Target, an archaeal ArsR family transcriptional regulator: MQEKETVEIKIEVPKTPGIYEIGDIVVVRGDEYIKKIASALSSSTRLSILRFLRDREANVGDVAELISQSKANASAQIRILESAGLVKSTYEPGKRGVKKISKTNVRKIVLLID

Starting design, a 78-residue minibinder: NYSPEFRENFERVRKAKDEIFKEEYAKVPGNDLAALLGAHIRQQIRAAKVAENEGIVVTYFVIDFDVVKEEFLRRQRQ

Structure prediction before any mutation:
Amino acid sequence: MQEKETVEIKIEVPKTPGIYEIGDIVVVRGDEYIKKIASALSSSTRLSILRFLRDREANVGDVAELISQSKANASAQIRILESAGLVKSTYEPGKRGVKKISKTNVRKIVLLID
Amino acid sequence: NYSPEFRENFERVRKAKDEIFKEEYAKVPGNDLAALLGAHIRQQIRAAKVAENEGIVVTYFVIDFDVVKEEFLRRQRQ
């Protein structure tokens, strides 16, 4: 046992492939889900969104402004991060119905290679 | 107790991981958190490959956003 980072983490999650959330840790089992995580993290745009959301909550307009793109594009980026379990959204009353507020509390992603 | 061969393998992996960590962060000249996260991911992948070459079975990767945040803050204070 030789590295500064924990190499032998005992994480108990279902053996079924999936993305599992345990507190602020996302545990990923199965090639298709690992690919989903890798795809979600492969974009500098989505990494910038994750950085932004670690310090604050944001709506789609805030994210669009951050990445200098349309609200439609920002929404698509947020959905990709949500499907990977890296972003969570809540819904709050707004001026015209319900507004979606996105945030992240994920501190670690553990990719199980079995 | 460890055999001399085991100690040599362990030390080679440790030295290689230290060099990998230095190399990947050096590739990020500024203080861009997304670039630092990319470097962190490359560090984990390369370190796992070194460990496997020395016969150590790697069963998981960890992407640790707190490690990346600490490096970002360290560079911010310089």

The site combines a strand and a helical face of the target. The binder's strand and the loop before it form backbone hydrogen bonds with target I109, L111 and I113. Binder helix 2 rests against target L47 and R51, while helix 3 reaches target R51, R54 and the stretch around R107. Binder D64 and D66 form salt bridges with basic side chains there.

All structures and binding effects described here are computed predictions, and none is a measurement. Each candidate adds mutations to the baseline, the best binder so far, and is compared with it.

## Candidate 1: K17→Y

With K17→Y included, the binder is predicted to underperform the baseline. Binder K17, in helix 1, has no persistent target contact, and the variant cannot be placed reliably on the target. The contacts do not explain the loss, and lysine stays.

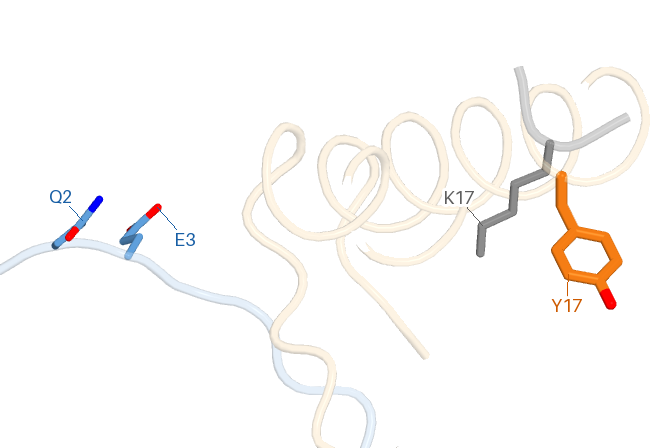
K17→Y with target Q2 and E3, showing the old side chain in gray, the new one in orange and target residues in blue. In every panel, a dashed line is a polar contact in that particular model; the discussion ignores those that don't recur across predictions.

## Candidate 2: K69→F

For K69→F, predicted binding is sharply up. The lysine in helix 3 only grazes target D55, whereas phenylalanine packs against target L50, R51 and R54. Binder L33 also gains contact with target L47, and binder F65 with target L41. The ring probably helps by covering the leucine and the arginines' hydrocarbon stems while removing a positive charge from a basic patch. This becomes the baseline.

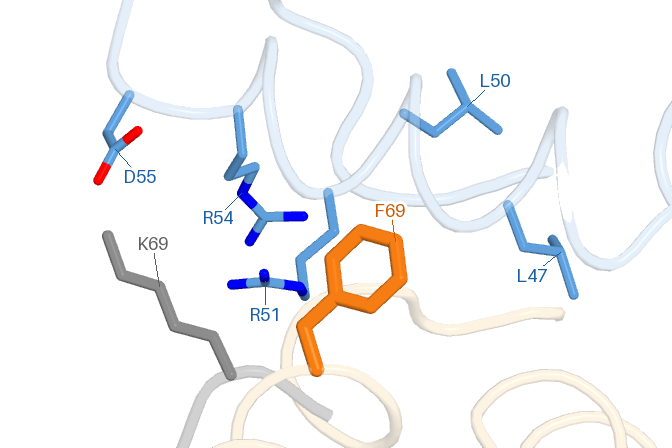
K69→F among target L47, L50, R51, R54 and D55.

## Candidate 3: V57→F + V62→I

The modelled interface after V57→F + V62→I is about as stable as before. In the binder's loop, F57 lies against target K4, which valine only brushes, and forms backbone hydrogen bonds with target E5 and V7. Either side chain at strand position 62 meets target K108. Binder T59 gains bonds to target V7, but binder Y60 loses target V110. Neither mutation is kept.

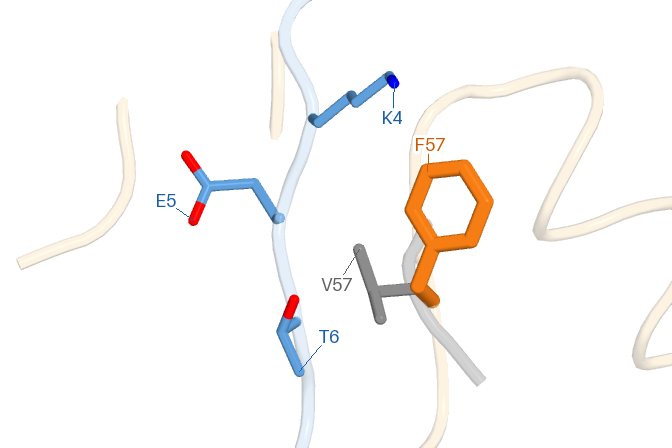
V57→F beside target K4, E5 and T6.

## Candidate 4: Y2→E

The Y2→E variant is predicted to bind about as strongly as the baseline. Neither side chain at this loop position holds a steady target contact, which may explain why the added charge matters little. The baseline is unchanged.

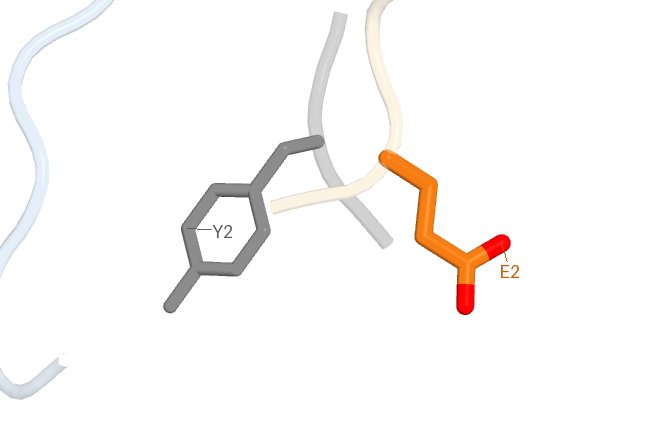
Y2→E, with the old binder laid onto the new pose and no target residue close enough to draw.

## Candidate 5: L37→W + T59→L

With L37→W + T59→L, the binder is expected to fall far below the baseline. In helix 2, tryptophan keeps leucine's contact with target L47 and adds target L41. Binder loop residue 59 retains its backbone bond to target I113. These contacts do not account for the drop, though crowding by the indole or loss of threonine's hydroxyl could contribute. Both mutations are dropped.

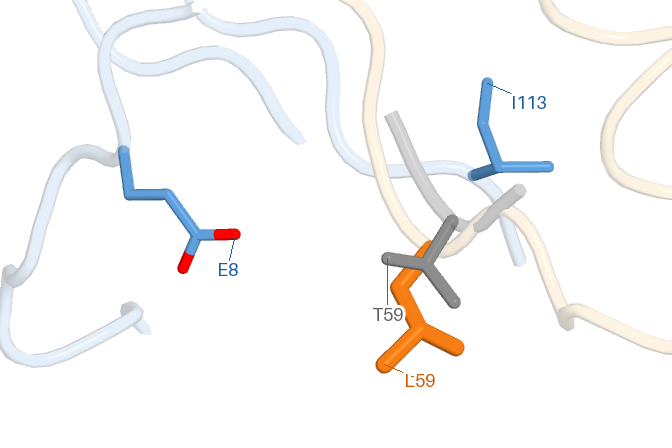
T59→L with target E8 and I113.

## Candidate 6: L37→R + D66→E

For L37→R + D66→E, computed binding is steeply down. In the baseline, binder L37 touches target L47, and binder D66 in helix 3 pairs with target R54 and R107. The variant has no dependable pose. Arginine may suit a hydrophobic contact poorly, and the longer glutamate may misalign the salt bridges, but the effects cannot be separated. The baseline stands.

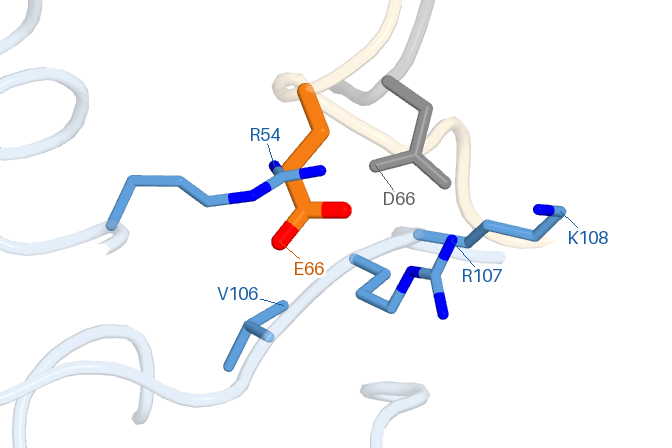
D66→E laid onto the earlier design's pose, with target R54, V106, R107 and K108.

## Candidate 7: I63→W + D66→Q

The interface after I63→W + D66→Q is predicted to be far less stable. Binder I63 originally pairs its strand backbone with target I109, and binder D66 supplies two salt bridges. The variant's placement is uncertain, so the cause is inferred: tryptophan may be too bulky for the strand junction, and neutral glutamine cannot form salt bridges. Neither is retained.

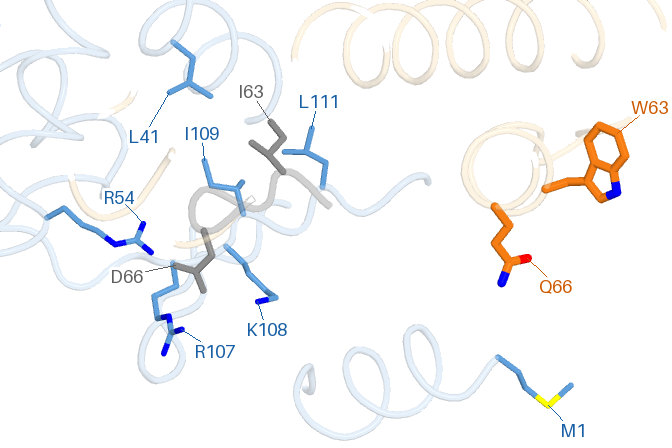
I63→W + D66→Q laid onto the earlier design's pose, with target residues including L41, R54, R107 and I109.

## Candidate 8: F65→L + L73→E

The F65→L + L73→E variant is predicted to bind more strongly than the baseline. Both positions lie in helix 3. Binder L73 scarcely reaches target R51, whereas glutamate forms a salt bridge with it. Binder L65 keeps target V106 and R107 but gives up the ring's contacts with target L41 and I109. Binder D32 and A34 also gain hydrogen bonds to target S44. The charge pair is a plausible contributor, although neither mutation is tested alone. Both enter the baseline.

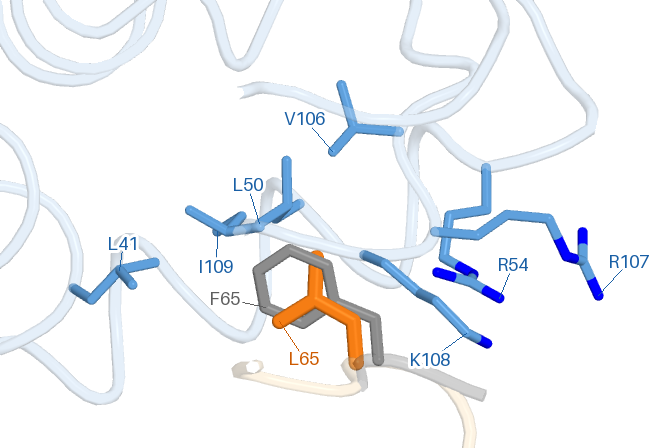
F65→L with target residues including L41, V106, R107 and I109.

## Candidate 9: A34→M

With A34→M, predicted binding tracks the baseline closely. Alanine in helix 2 touches target S44 and hydrogen bonds to it through the backbone, while methionine instead meets target S42, S43 and L47. Binder D32 also loses its bond to target S44, so added packing may merely offset lost polar contacts. Alanine stays.

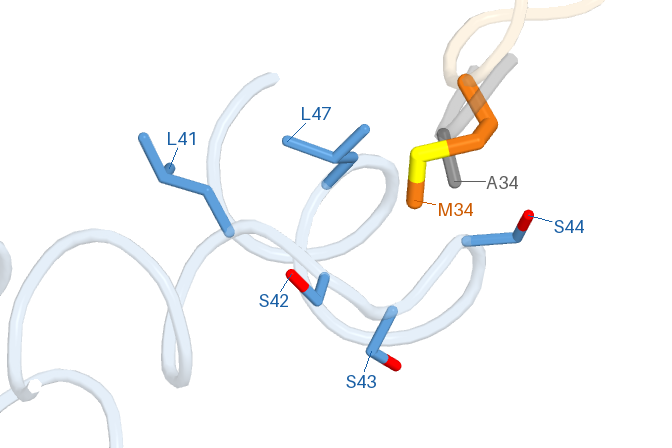
A34→M beside target L41, S42, S43, S44 and L47.

## Candidate 10: L33→Q + L65→F

For L33→Q + L65→F, predicted binding is down. Binder L33 in helix 2 lies against target S44, L47 and S48; glutamine keeps target L47 and hydrogen bonds to target S48 and R51. Restoring binder F65 broadens its packing, but the salt bridge from binder E73 to target R51 disappears. That loss, or weaker hydrophobic packing at position 33, may outweigh the gains. The pair is discarded.

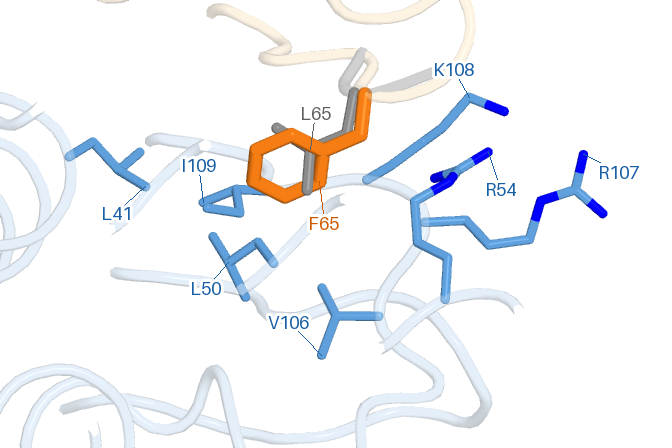
L65→F with target residues including L41, L50, V106, R107 and I109.

## Candidate 11: F10→L + F21→L

The modelled interface after F10→L + F21→L is more stable. Neither helix 1 phenylalanine has a lasting target contact, and of the leucines only binder L10 makes even a glancing one, with target V7. Elsewhere, binder F6 gains packing against target E5 and V7, and binder G55 gains a backbone bond to target E5. The smaller side chains may act indirectly, letting the binder settle against the target's N-terminal segment. Both are carried forward.

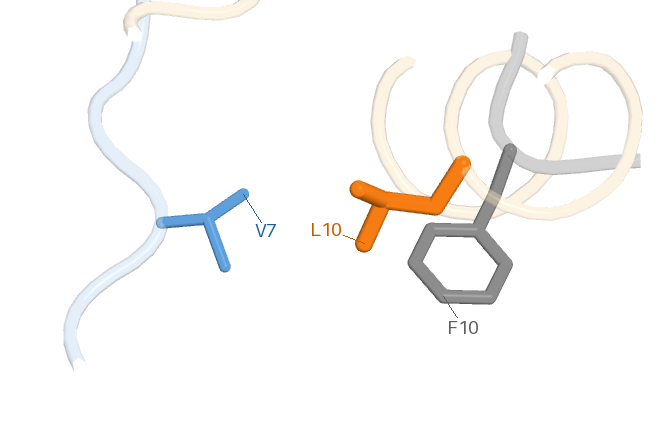
F10→L near target V7, with the old binder laid onto the new pose.

## Candidate 12: E73→D

The E73→D variant is expected to bind about as strongly as the baseline. The shorter acid in helix 3 preserves the salt bridge with target R51, suggesting that either length serves. Glutamate is retained.

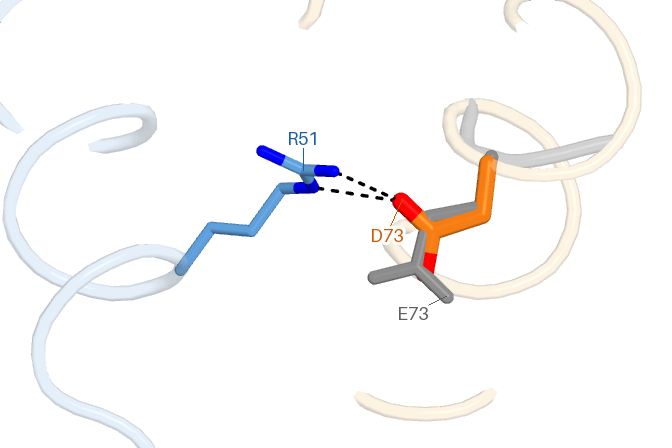
E73→D beside target R51.

## Candidate 13: F69→S + Q76→W

With F69→S + Q76→W in helix 3, the binder is predicted to underperform the baseline. Serine gives up the ring's packing against target L50, R51 and R54, only skimming the last. Binder Q76 has a marginal contact with target R51, and tryptophan finds no steady partner. Loss of the ring is the likelier cause, given candidate 2, though hydrogen bonds to target S44 also vanish. Neither mutation is kept.

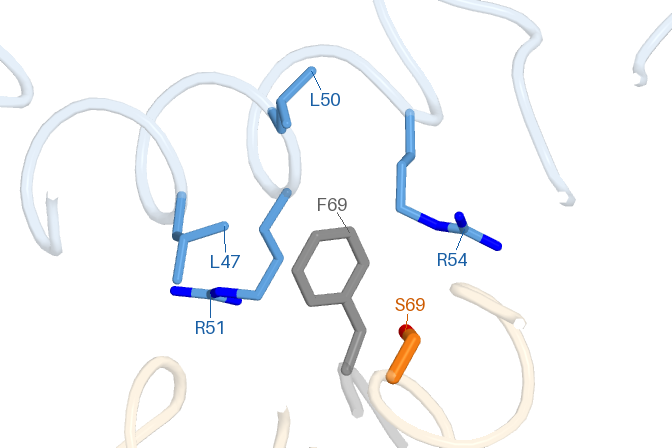
F69→S among target L47, L50, R51 and R54.

## Candidate 14: F6→L

For F6→L, computed binding is flat. Leucine in helix 1 rests against target E5 and V7 as phenylalanine does, so this contact apparently needs no aromatic ring. The baseline is unchanged.

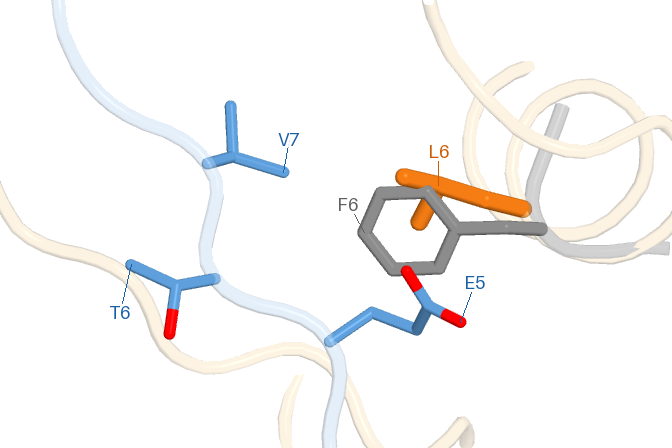
F6→L beside target E5, T6 and V7.

## Candidate 15: F6→Y + D64→Y

The interface after F6→Y + D64→Y is predicted to be about as stable as before. Binder Y6 loses the helix 1 contacts with target E5 and V7, and strand residue Y64 replaces a salt bridge to target K108 with packing. Binder G55 and V57 also lose backbone bonds to target E5. The contacts do not show why these losses are tolerated. The pair is not adopted.

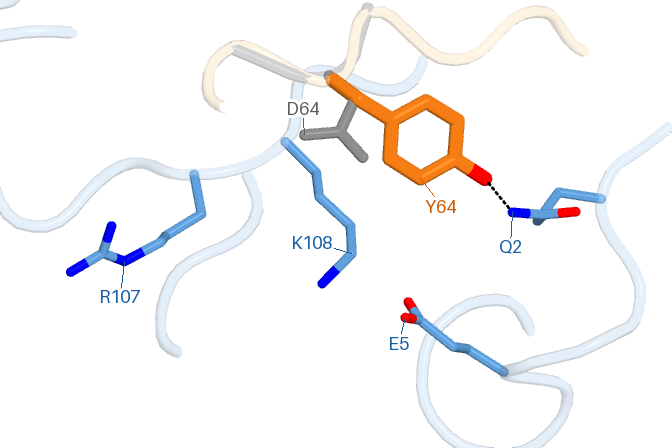
D64→Y, with target Q2, E5, R107 and K108 drawn.

## Candidate 16: Y2→N

The Y2→N variant has roughly the same predicted affinity as the baseline. The loop tyrosine now lightly brushes target E5 through E8, whereas asparagine makes no sustained contact. Such peripheral touches probably contribute little. Tyrosine stays.

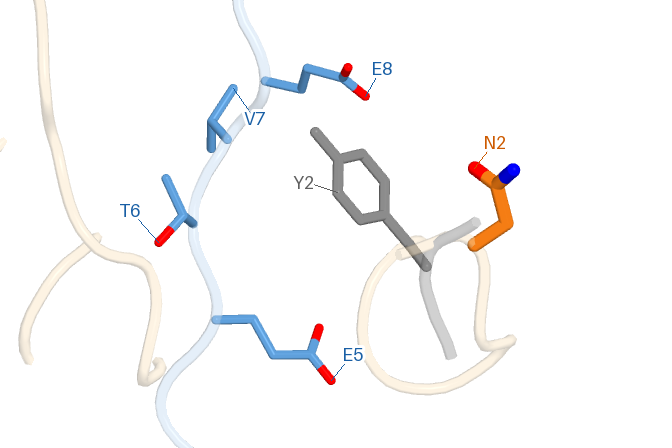
Y2→N with target E5, T6, V7 and E8.

## Candidate 17: V62→Q + E73→D

With V62→Q + E73→D, the binder is expected to track the baseline closely. On the strand, glutamine exchanges valine's packing against target K108 for faint contacts with target K108, I109 and V110. Binder D73 again pairs with target R51. Both changes appear tolerated, but neither is kept.

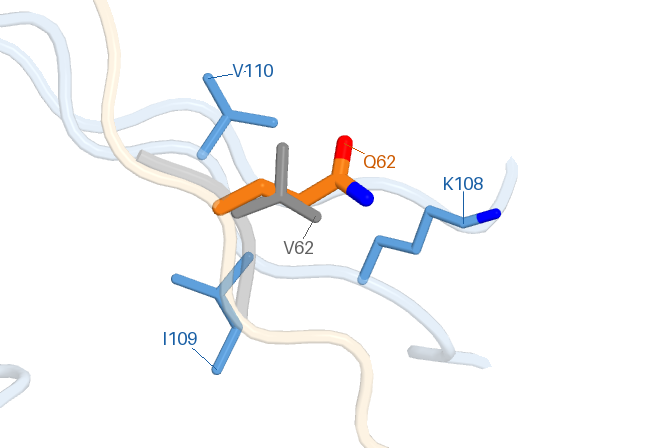
V62→Q beside target K108, I109 and V110.

## Candidate 18: D64→E

For D64→E, predicted binding is essentially level. The strand aspartate forms a salt bridge with target K108, while glutamate only grazes target R107 and K108. As in candidate 15, this bridge appears dispensable. The baseline stands.

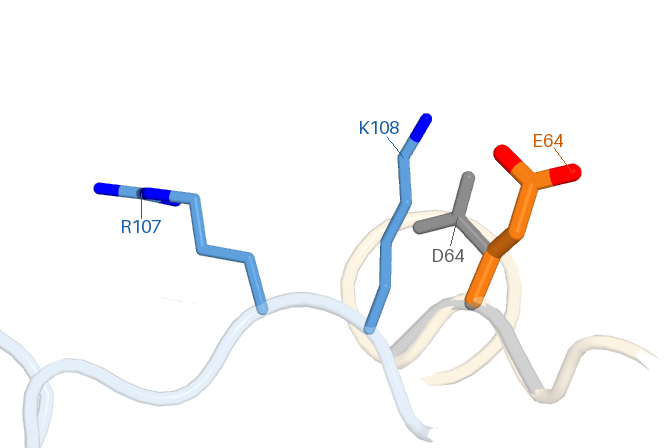
D64→E beside target R107 and K108.

## Final design and target preferences

Candidate 11 is the best overall, with predicted binding far above that of the start. It carries F10→L + F21→L + F65→L + K69→F + L73→E.

Final sequence: NYSPEFRENLERVRKAKDEILKEEYAKVPGNDLAALLGAHIRQQIRAAKVAENEGIVVTYFVIDLDVVFEEFERRQRQ

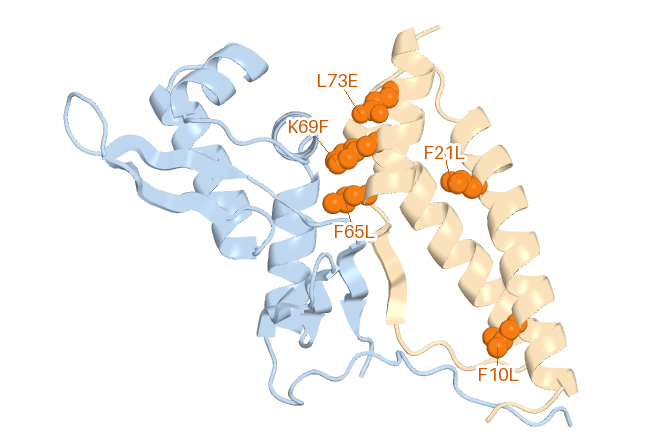
The final complex, with the target pale blue, the binder pale orange and side chains that differ from the start as orange spheres.

The predictions favor a binder that pairs backbones with the target while covering its helical face. Binder positions 59, 61, 63 and 65 hydrogen bond along target R107 to I113, and positions 55 and 57 hold the target's N-terminal segment. The clearest side-chain preference is phenylalanine at binder 69, against target L50, R51 and R54. The favored design flanks this ring with acids: aspartate at 66 for target R54 and R107, and either acid at 73 for target R51. It also has leucines at binder 33 and 37 against target L47, and at 10, 21 and 65. Apart from the ring and the interchangeable acids at 73, these preferences rest on paired mutations.

Binder positions 2, 6, 34, 57, 62 and 64 tolerate the substitutions tried without predicted gain. The predictions disfavor lysine at 69 and tyrosine at 17. They also argue against the combinations that place serine at 69, glutamine at 33, tryptophan or arginine at 37, leucine at 59 or tryptophan at 63, or that replace aspartate at 66.